Designing a nanobody against YiaD

The surface covered by this nanobody is one side of a helix, the strands beside it and a few nearby loops, a mixture of hydrophobic, polar and charged side chains. It belongs to YiaD, an inner membrane lipoprotein from Capnocytophaga ochracea, and the sequence used may be a single domain of that protein.

Target sequence: MDRTYFKTGSDELTEGSEQQLKNIVAILKAYPKAAIRLGGYTDNTGSVEGNKKLSERRANSVLNKLVALGANKAQLSAQGYGAEHPLCPANDTPECKAKNRRIDIRLTAK

Starting nanobody: QVQLVESGGGLVQPGRSLRLSCAASGYIIDIQIMAWYRQAPGKQRELVASILIDGTTNYADSVKGRFTISRDNGKNTVYLQMNSLKPEDTAVYYCNVNFGEYWGQGTQVTVSS

The predicted pose of the binder on its target:
Amino acid sequence: MDRTYFKTGSDELTEGSEQQLKNIVAILKAYPKAAIRLGGYTDNTGSVEGNKKLSERRANSVLNKLVALGANKAQLSAQGYGAEHPLCPANDTPECKAKNRRIDIRLTAK
Amino acid sequence: QVQLVESGGGLVQPGRSLRLSCAASGYIIDIQIMAWYRQAPGKQRELVASILIDGTTNYADSVKGRFTISRDNGKNTVYLQMNSLKPEDTAVYYCNVNFGEYWGQGTQVTVSS
Repeated sequence: MDRTYFKTGSDELTEGSEQQLKNIVAILKAYPKAAIRLGGYTDNTGSVEGNKKLSERRANSVLNKLVALGANKAQLSAQGYGAEHPLCPANDTPECKAKNRRIDIRLTAK
Repeated sequence: QVQLVESGGGLVQPGRSLRLSCAASGYIIDIQIMAWYRQAPGKQRELVASILIDGTTNYADSVKGRFTISRDNGKNTVYLQMNSLKPEDTAVYYCNVNFGEYWGQGTQVTVSS
């Protein structure tokens, strides 16, 4: 459980994600000068523009949850990448598509 | 593809020391941060110590001055030197890489008189 995943066509997170979010908040509090970027991704269902908007909504949803758990919003940014960079490039099975519906986390300052 | 293996736990008396190790194996690129968390029975997992790729460290107040996190130069191994152990340090200790992407299975530390 090392990535945050979404239900099909939704910005709702799968179960088990709350503890991962709390761990992220703990790191951000430990390093008040650090920043992270939340990168949103979709499977290949839908249009390029629609997927970019959905993926950005997903990244922002996670950002808002981190703030609600006590993270400093100044340490966070969100960007949607749509269907770019699939973890499962075939995008063929429900399981493969589920891997692509994710948020990746990247340290951008320290 | 990535495995984290903690070792070095055990049963020790208060005031003694232990050194935990965490080795990352498999196909690993782009490690940004390595951290130790711990979870005592009936409690939530808490951040104990962390080290950034540039060597910057942070410690929970409860372990400052007693615990030291370090990593091998150029390797994917992180250590936790635990001195002056107290019963309240009893927990399963977990290694973590990045922001929760990779976790080890944990090593038990028990401090008991």

None of these nanobodies has been made or assayed, so every structure and every effect on binding is a prediction. Residues are numbered sequentially along each chain, with no antibody numbering scheme. The target's residues are always labeled as such, and all others are the binder's.

Each design applies two swaps to the running best, which at first is the starting nanobody. Because the swaps come in pairs, the reasons offered for an outcome are inferences.

Design 1 makes two CDR2 swaps, L52M and N58M. L52 rests against target Y31, while N58 touches target A30 and Y31 and hydrogen bonds to the backbone of that alanine. The pair ranks lower and is dropped. Both methionines keep the packing, and M52 also reaches target K110, but M58 cannot make the hydrogen bond. Framework Y37 also loses its bond to the backbone of target N23, and these polar losses may outweigh the added contact.

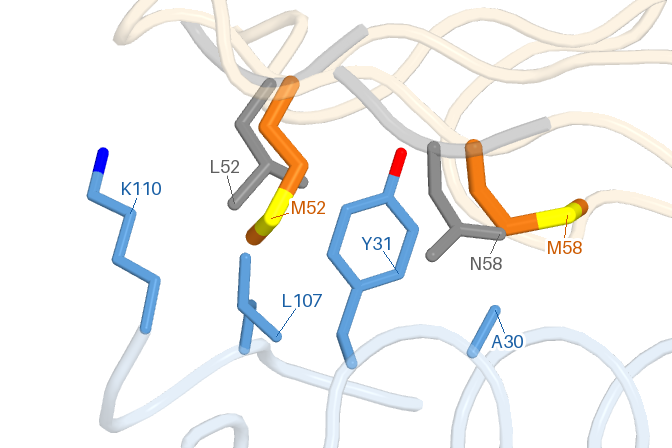
N58M and L52M near target A30, Y31, L107 and K110, with old side chains in gray, new ones in orange and target residues in blue. In every panel, a dashed line is a polar contact in that particular model; the text follows the consensus of the predictions, so the two can differ.

Design 2 combines S50W with N58I. S50, in CDR2, lies against target Y31 and makes two hydrogen bonds with it, while N58 holds target A30 and Y31 as before. The calculation strongly disfavors this design and finds no reliable pose. Tryptophan probably overfills the space that serine occupies, and isoleucine gives up the asparagine's hydrogen bond.

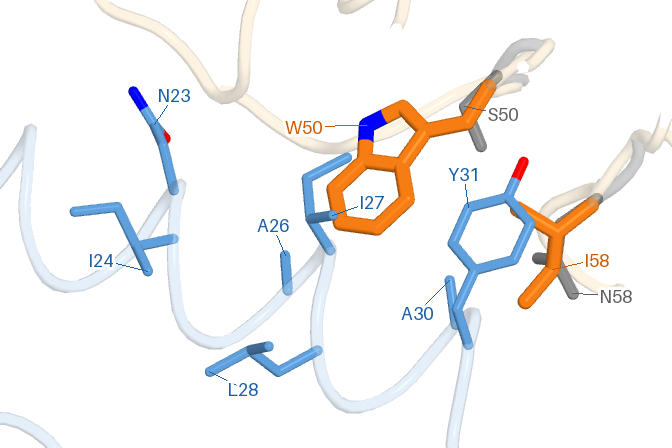
N58I and S50W, laid onto the earlier pose, near target N23, I27, A30 and Y31.

Design 3 tries D30E and T57I. D30, in CDR1, forms a salt bridge with target R106, and T57, in CDR2, grazes target Y31. This is predicted to weaken binding greatly, and no trustworthy complex emerges. The contacts do not explain so large a drop, since glutamate keeps the charge and the threonine contributes little.

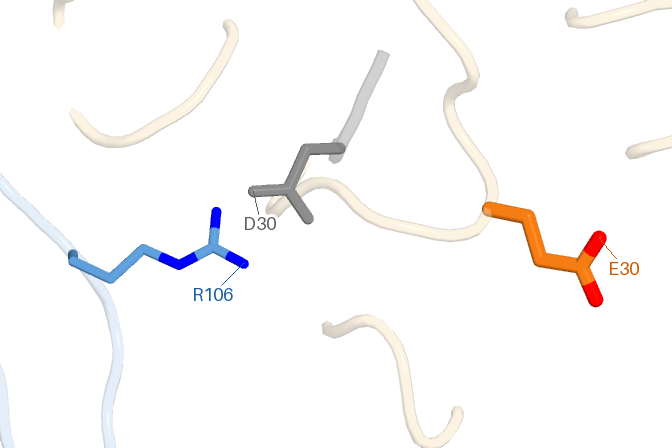
D30E, laid onto the earlier pose, beside target R106.

Design 4 introduces D30Q and D54Q, replacing the aspartate paired with target R106 and a CDR2 aspartate that lies against target K110. It ranks about level with the start, which remains the running best. Q30 makes no lasting contact and Q54 only brushes target A109, while F99 in CDR3 gains contacts with target Q20 and I24. The salt bridge appears dispensable, or at least easily compensated.

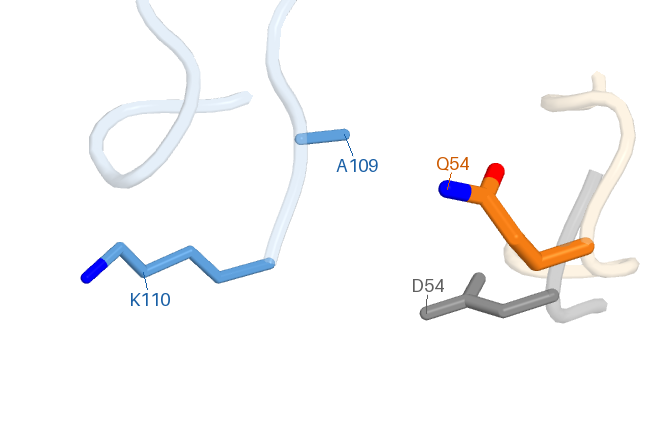
D54Q near target A109 and K110.

Design 5 pairs N58Y with N98D. N58 is the asparagine at target A30 and Y31, and N98, in CDR3, has no consistent partner. The design ranks higher and becomes the running best. Y58 covers the same two residues without the asparagine's hydrogen bond, D98 grazes target D2, and F99 gains target I24. Meanwhile CDR1 loses its contacts with target R106 and its bond to the backbone of target L107. A broad ring over the end of the helix may repay these losses, though either swap could be responsible.

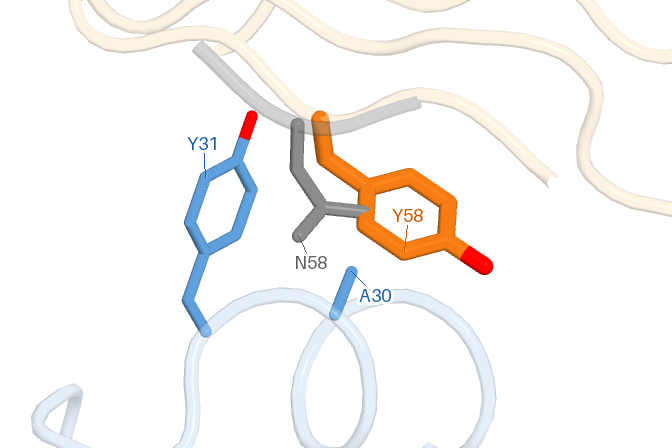
N58Y beside target A30 and Y31.

Design 6 makes the swaps I33S and F99L. I33, in CDR1, contacts target I27, and F99 sits among target I24, I27, I36 and I105 while also touching target D2. The result is far inferior by the score, and its pose is uncertain. Both swaps shrink side chains that meet the same hydrophobic patch, probably leaving it poorly covered.

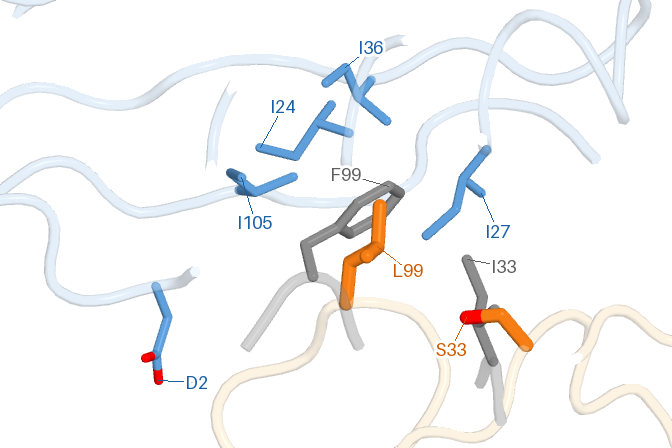
F99L and I33S near target D2, I24, I27, I36 and I105.

Design 7 combines D98F with F99L, so the aromatic ring moves one position along CDR3. D98 has only a glancing contact with target D2, whereas F99 fills the isoleucine cluster. The design ranks much worse. The binder shifts, F98 settles against target Q20, I24 and I105, and L99 merely brushes the surface. Framework W103 also leaves target N23. A ring at 98 apparently cannot substitute for one at 99.

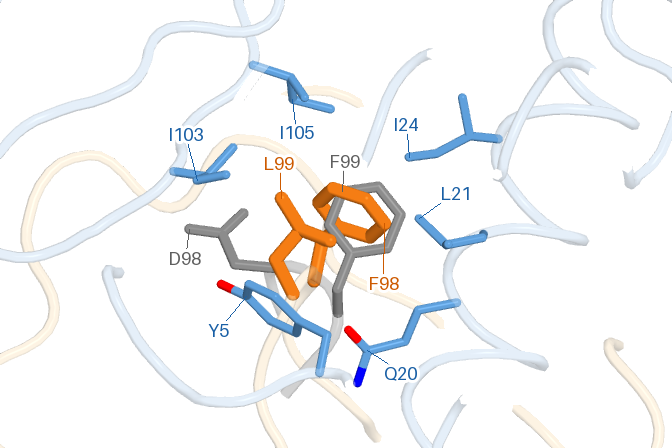
F99L and D98F, with the old binder laid onto the new pose, near target Q20, I24, I103 and I105.

Design 8 tries Y58F and F99L, removing the hydroxyl from the ring at target A30 and Y31 and shrinking the residue among the isoleucines. A large weakening of binding is predicted. F58 keeps only target A30 and L99 only target I27, although I33 gains target L107. Leucine seems too small to span the cluster, but the lost hydroxyl may matter as well.

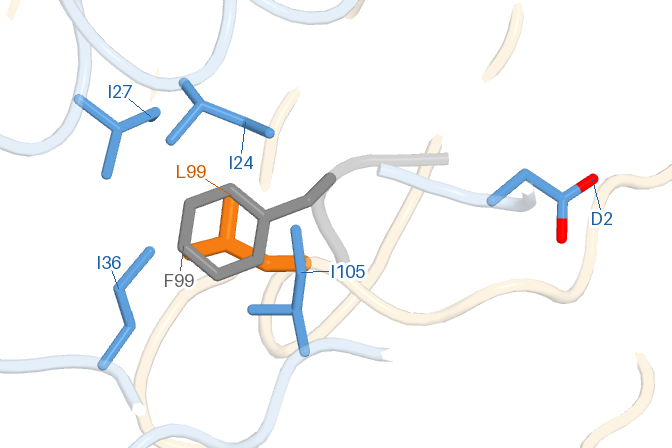
F99L near target D2, I24, I27, I36 and I105.

Design 9 introduces Y58L and E101F. Y58 lies over target A30 and Y31, and E101, in CDR3, has a backbone hydrogen bond with target D2. It ranks far lower, so design 5 remains the running best. L58 keeps both neighbors, but F101 lies against target Q20 in a shifted pose, and framework L47 and W103 lose contacts with the helix. The new ring may draw the binder into a poorer position.

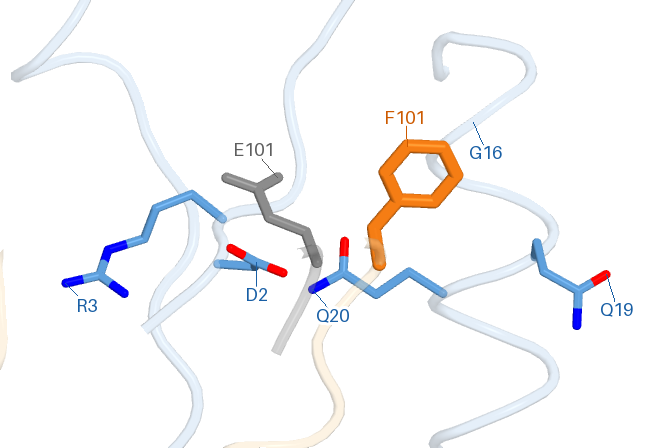
E101F near target D2, R3, G16, Q19 and Q20.

Design 10 pairs I33L with G100S. I33 touches target I27, and G100, in CDR3, skims target D2. The calculation favors this design, and both swaps are carried forward. L33 reaches target Y31 as well as I27, while S100 has no stable contact. The pose shifts so that framework Q44 meets target Q19, and R45 and L47 form backbone hydrogen bonds with target N23, at the cost of some packing by L47, Y58 and W103. Leucine branches farther from the backbone than isoleucine and may fit better, though serine could also help by stiffening the loop.

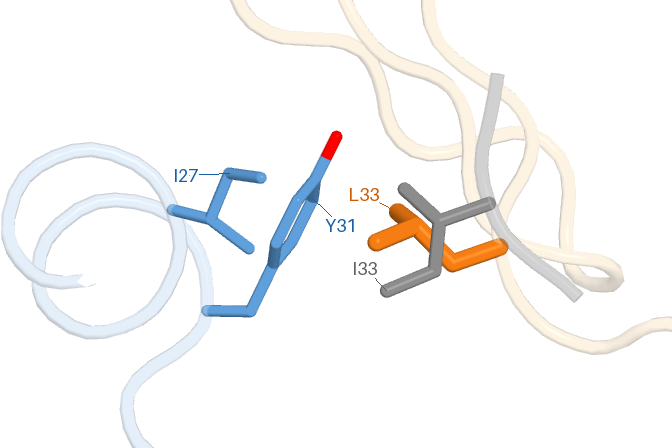
I33L beside target I27 and Y31.

Design 11 makes the swaps Y58M and F99E. Y58 now packs against target A30 and has a backbone hydrogen bond with target Y31, while F99 contacts all four isoleucines of the cluster. The pair is heavily disfavored by the calculation, with no dependable pose. Burying a carboxylate among hydrocarbon side chains is costly, which makes F99E the likelier cause.

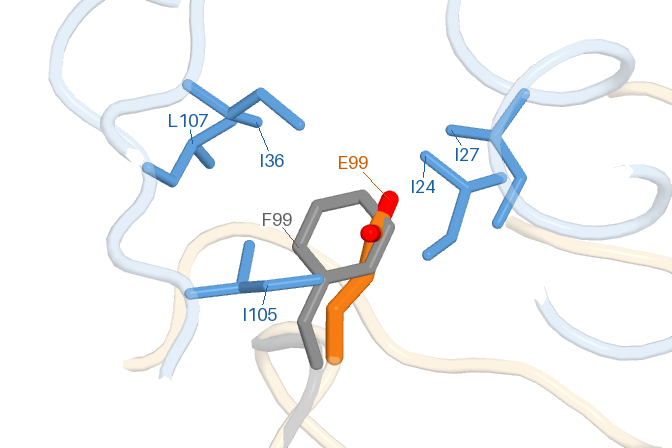
F99E, laid onto the earlier pose, near target I24, I27, I36, I105 and L107.

Design 12 combines L33R and T57E. L33 bridges target I27 and Y31, and T57 lightly touches that tyrosine. The design ranks far worse. The nanobody docks differently, with R33 against target L87 and E57 without a steady partner. A charge at 33 is probably incompatible with the hydrophobic surface that leucine covers.

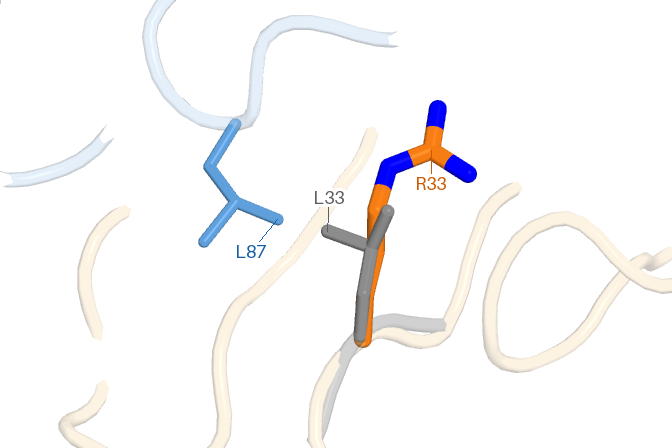
L33R, with the old binder laid onto the new pose, beside target L87.

Design 13 tries T56S and E101R. T56, in CDR2, lies against target Y31 and has a backbone hydrogen bond with it, while E101 in the current pose forms a salt bridge with target R3. This is predicted to strengthen binding, and it becomes the running best. S56 only grazes the tyrosine, but R101 pairs with target D104 and packs along target L87 and R102. Y58 also gains target A26. Arginine's long chain and new salt bridge plausibly outweigh both the lost contacts and the like charge of target R102.

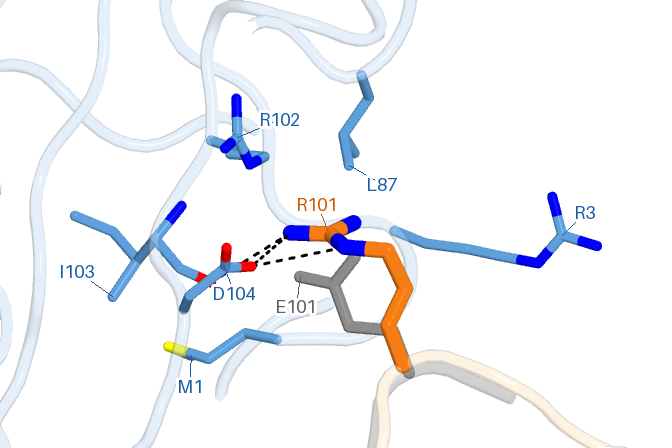
E101R near target R3, L87, R102 and D104.

Design 14 introduces L52I and D98I. L52 leans on target Y31, and D98 is in faint contact with target I105 and L107. It is much inferior by the score, and the binder cannot be placed with confidence. The contacts offer no clear explanation, though two side chains branched close to the backbone might disturb the loops.

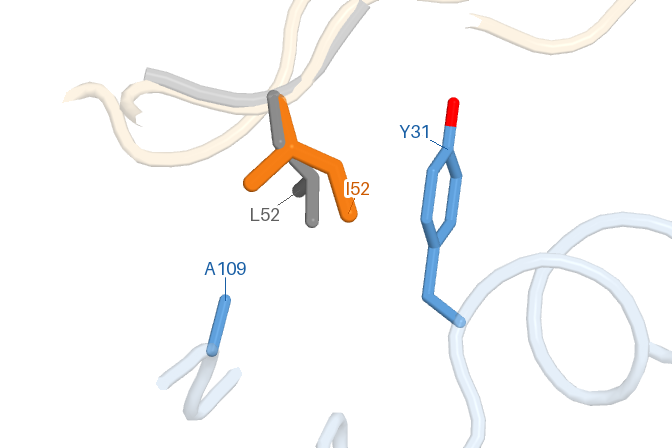
L52I, laid onto the earlier pose, near target Y31 and A109.

Design 15 pairs S50Y with I51E. S50 makes its two hydrogen bonds with target Y31, which I51 hardly touches. Predicted binding weakens sharply, and no convincing pose is found. Like tryptophan, tyrosine is probably too bulky at 50. Position 51 usually points into the nanobody's core, so a charge there may add to the damage.

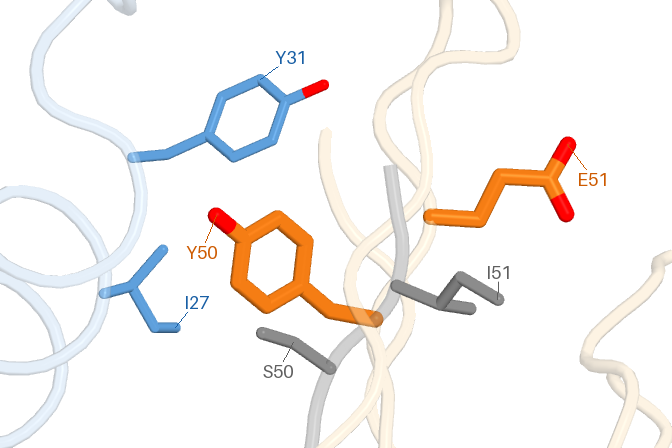
S50Y and I51E near target I27 and Y31.

Design 16 makes the swaps L33Q and S50R. In the running best L33 contacts target I27, Y31 and L107, and S50 is hydrogen bonded to the same tyrosine. The design ranks much lower and yields no credible complex. Glutamine brings a polar amide to a hydrophobic spot, and arginine is another large residue where there seems to be room only for a small one.

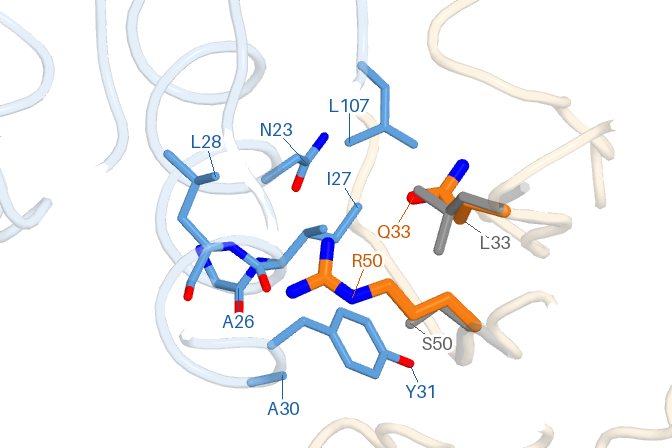
S50R and L33Q, laid onto the earlier pose, near target I27, A30, Y31 and L107.

Design 17 combines L33V with Y58R. L33 has the three neighbors just described, and Y58 covers target A26, A30 and Y31, with a backbone hydrogen bond to the tyrosine. The calculation disfavors it by a wide margin. R58 retains most of those contacts and adds a bond to the backbone of target A30, but V33 reaches only target I27. The pose shifts, and the framework loses its contact with target Q19 and its backbone bonds to target N23. Valine may be too short to hold the binder in place.

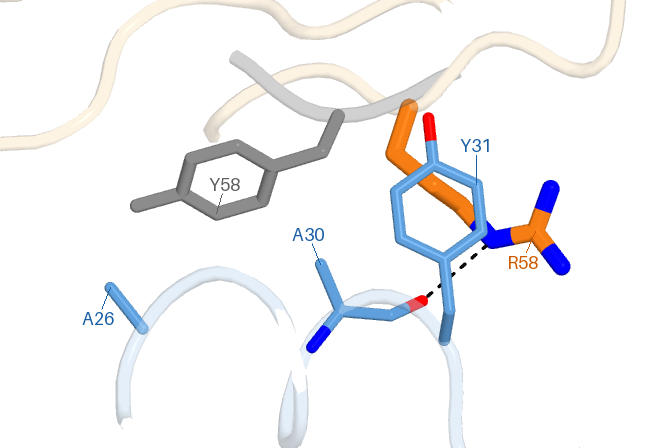
Y58R beside target A26, A30 and Y31.

Design 18 tries L33Y and T57Q, replacing the leucine among target I27, Y31 and L107 and the threonine at the edge of that tyrosine. It ranks far worse than the running best. Y33 keeps only target I27, and Q57 still just skims target Y31. The binder shifts and loses the same framework contacts as in design 17, which suggests that shape matters at 33 and that extra bulk does not help.

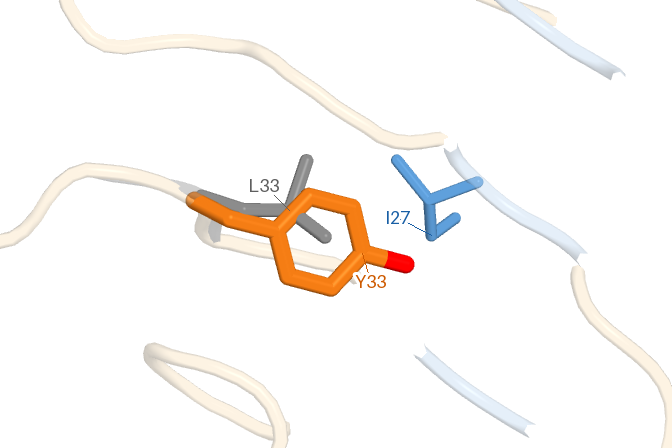
L33Y, with the old binder laid onto the new pose, beside target I27.

Design 13 is therefore the overall best. It carries I33L, T56S, N58Y, N98D, G100S and E101R, ranks far higher than the start, and has a confidently predicted interface.

Final nanobody: QVQLVESGGGLVQPGRSLRLSCAASGYIIDIQLMAWYRQAPGKQRELVASILIDGSTYYADSVKGRFTISRDNGKNTVYLQMNSLKPEDTAVYYCNVDFSRYWGQGTQVTVSS

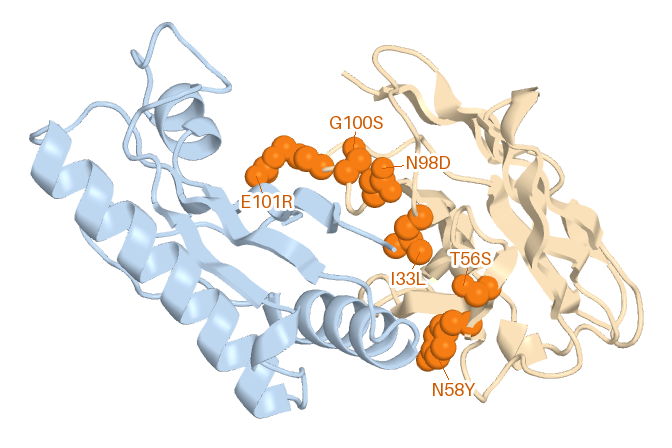
The final complex, with the target in pale blue, the binder in pale orange and side chains that differ from the start as orange spheres.

The predictions favor a binder that covers the hydrophobic patch formed by target I24, I27, I36, I105 and L107. Phenylalanine at 99 spans this patch, and leucine at 33 links it to target Y31. Around that tyrosine they favor a small hydrogen-bonding serine at 50, leucine at 52 and a tyrosine at 58 that also covers target A26 and A30.

Polar contacts secure the edges in the model. Arginine at 101 pairs with target D104, and framework R45 with target D2. Framework Y37, Q44, R45 and L47 line the helix around target Q19 and N23. The starting salt bridge to target R106 appears unnecessary.

The calculation disfavors designs with leucine or a charge at 99, a polar, shorter or aromatic residue at 33, a bulky one at 50, or a large hydrophobic one at 98. Every design that changes T57 or replaces Y58 also ranks much lower. Since no swap is tried alone, the firmest lessons are those that recur with different partners, at positions 33, 50 and 99.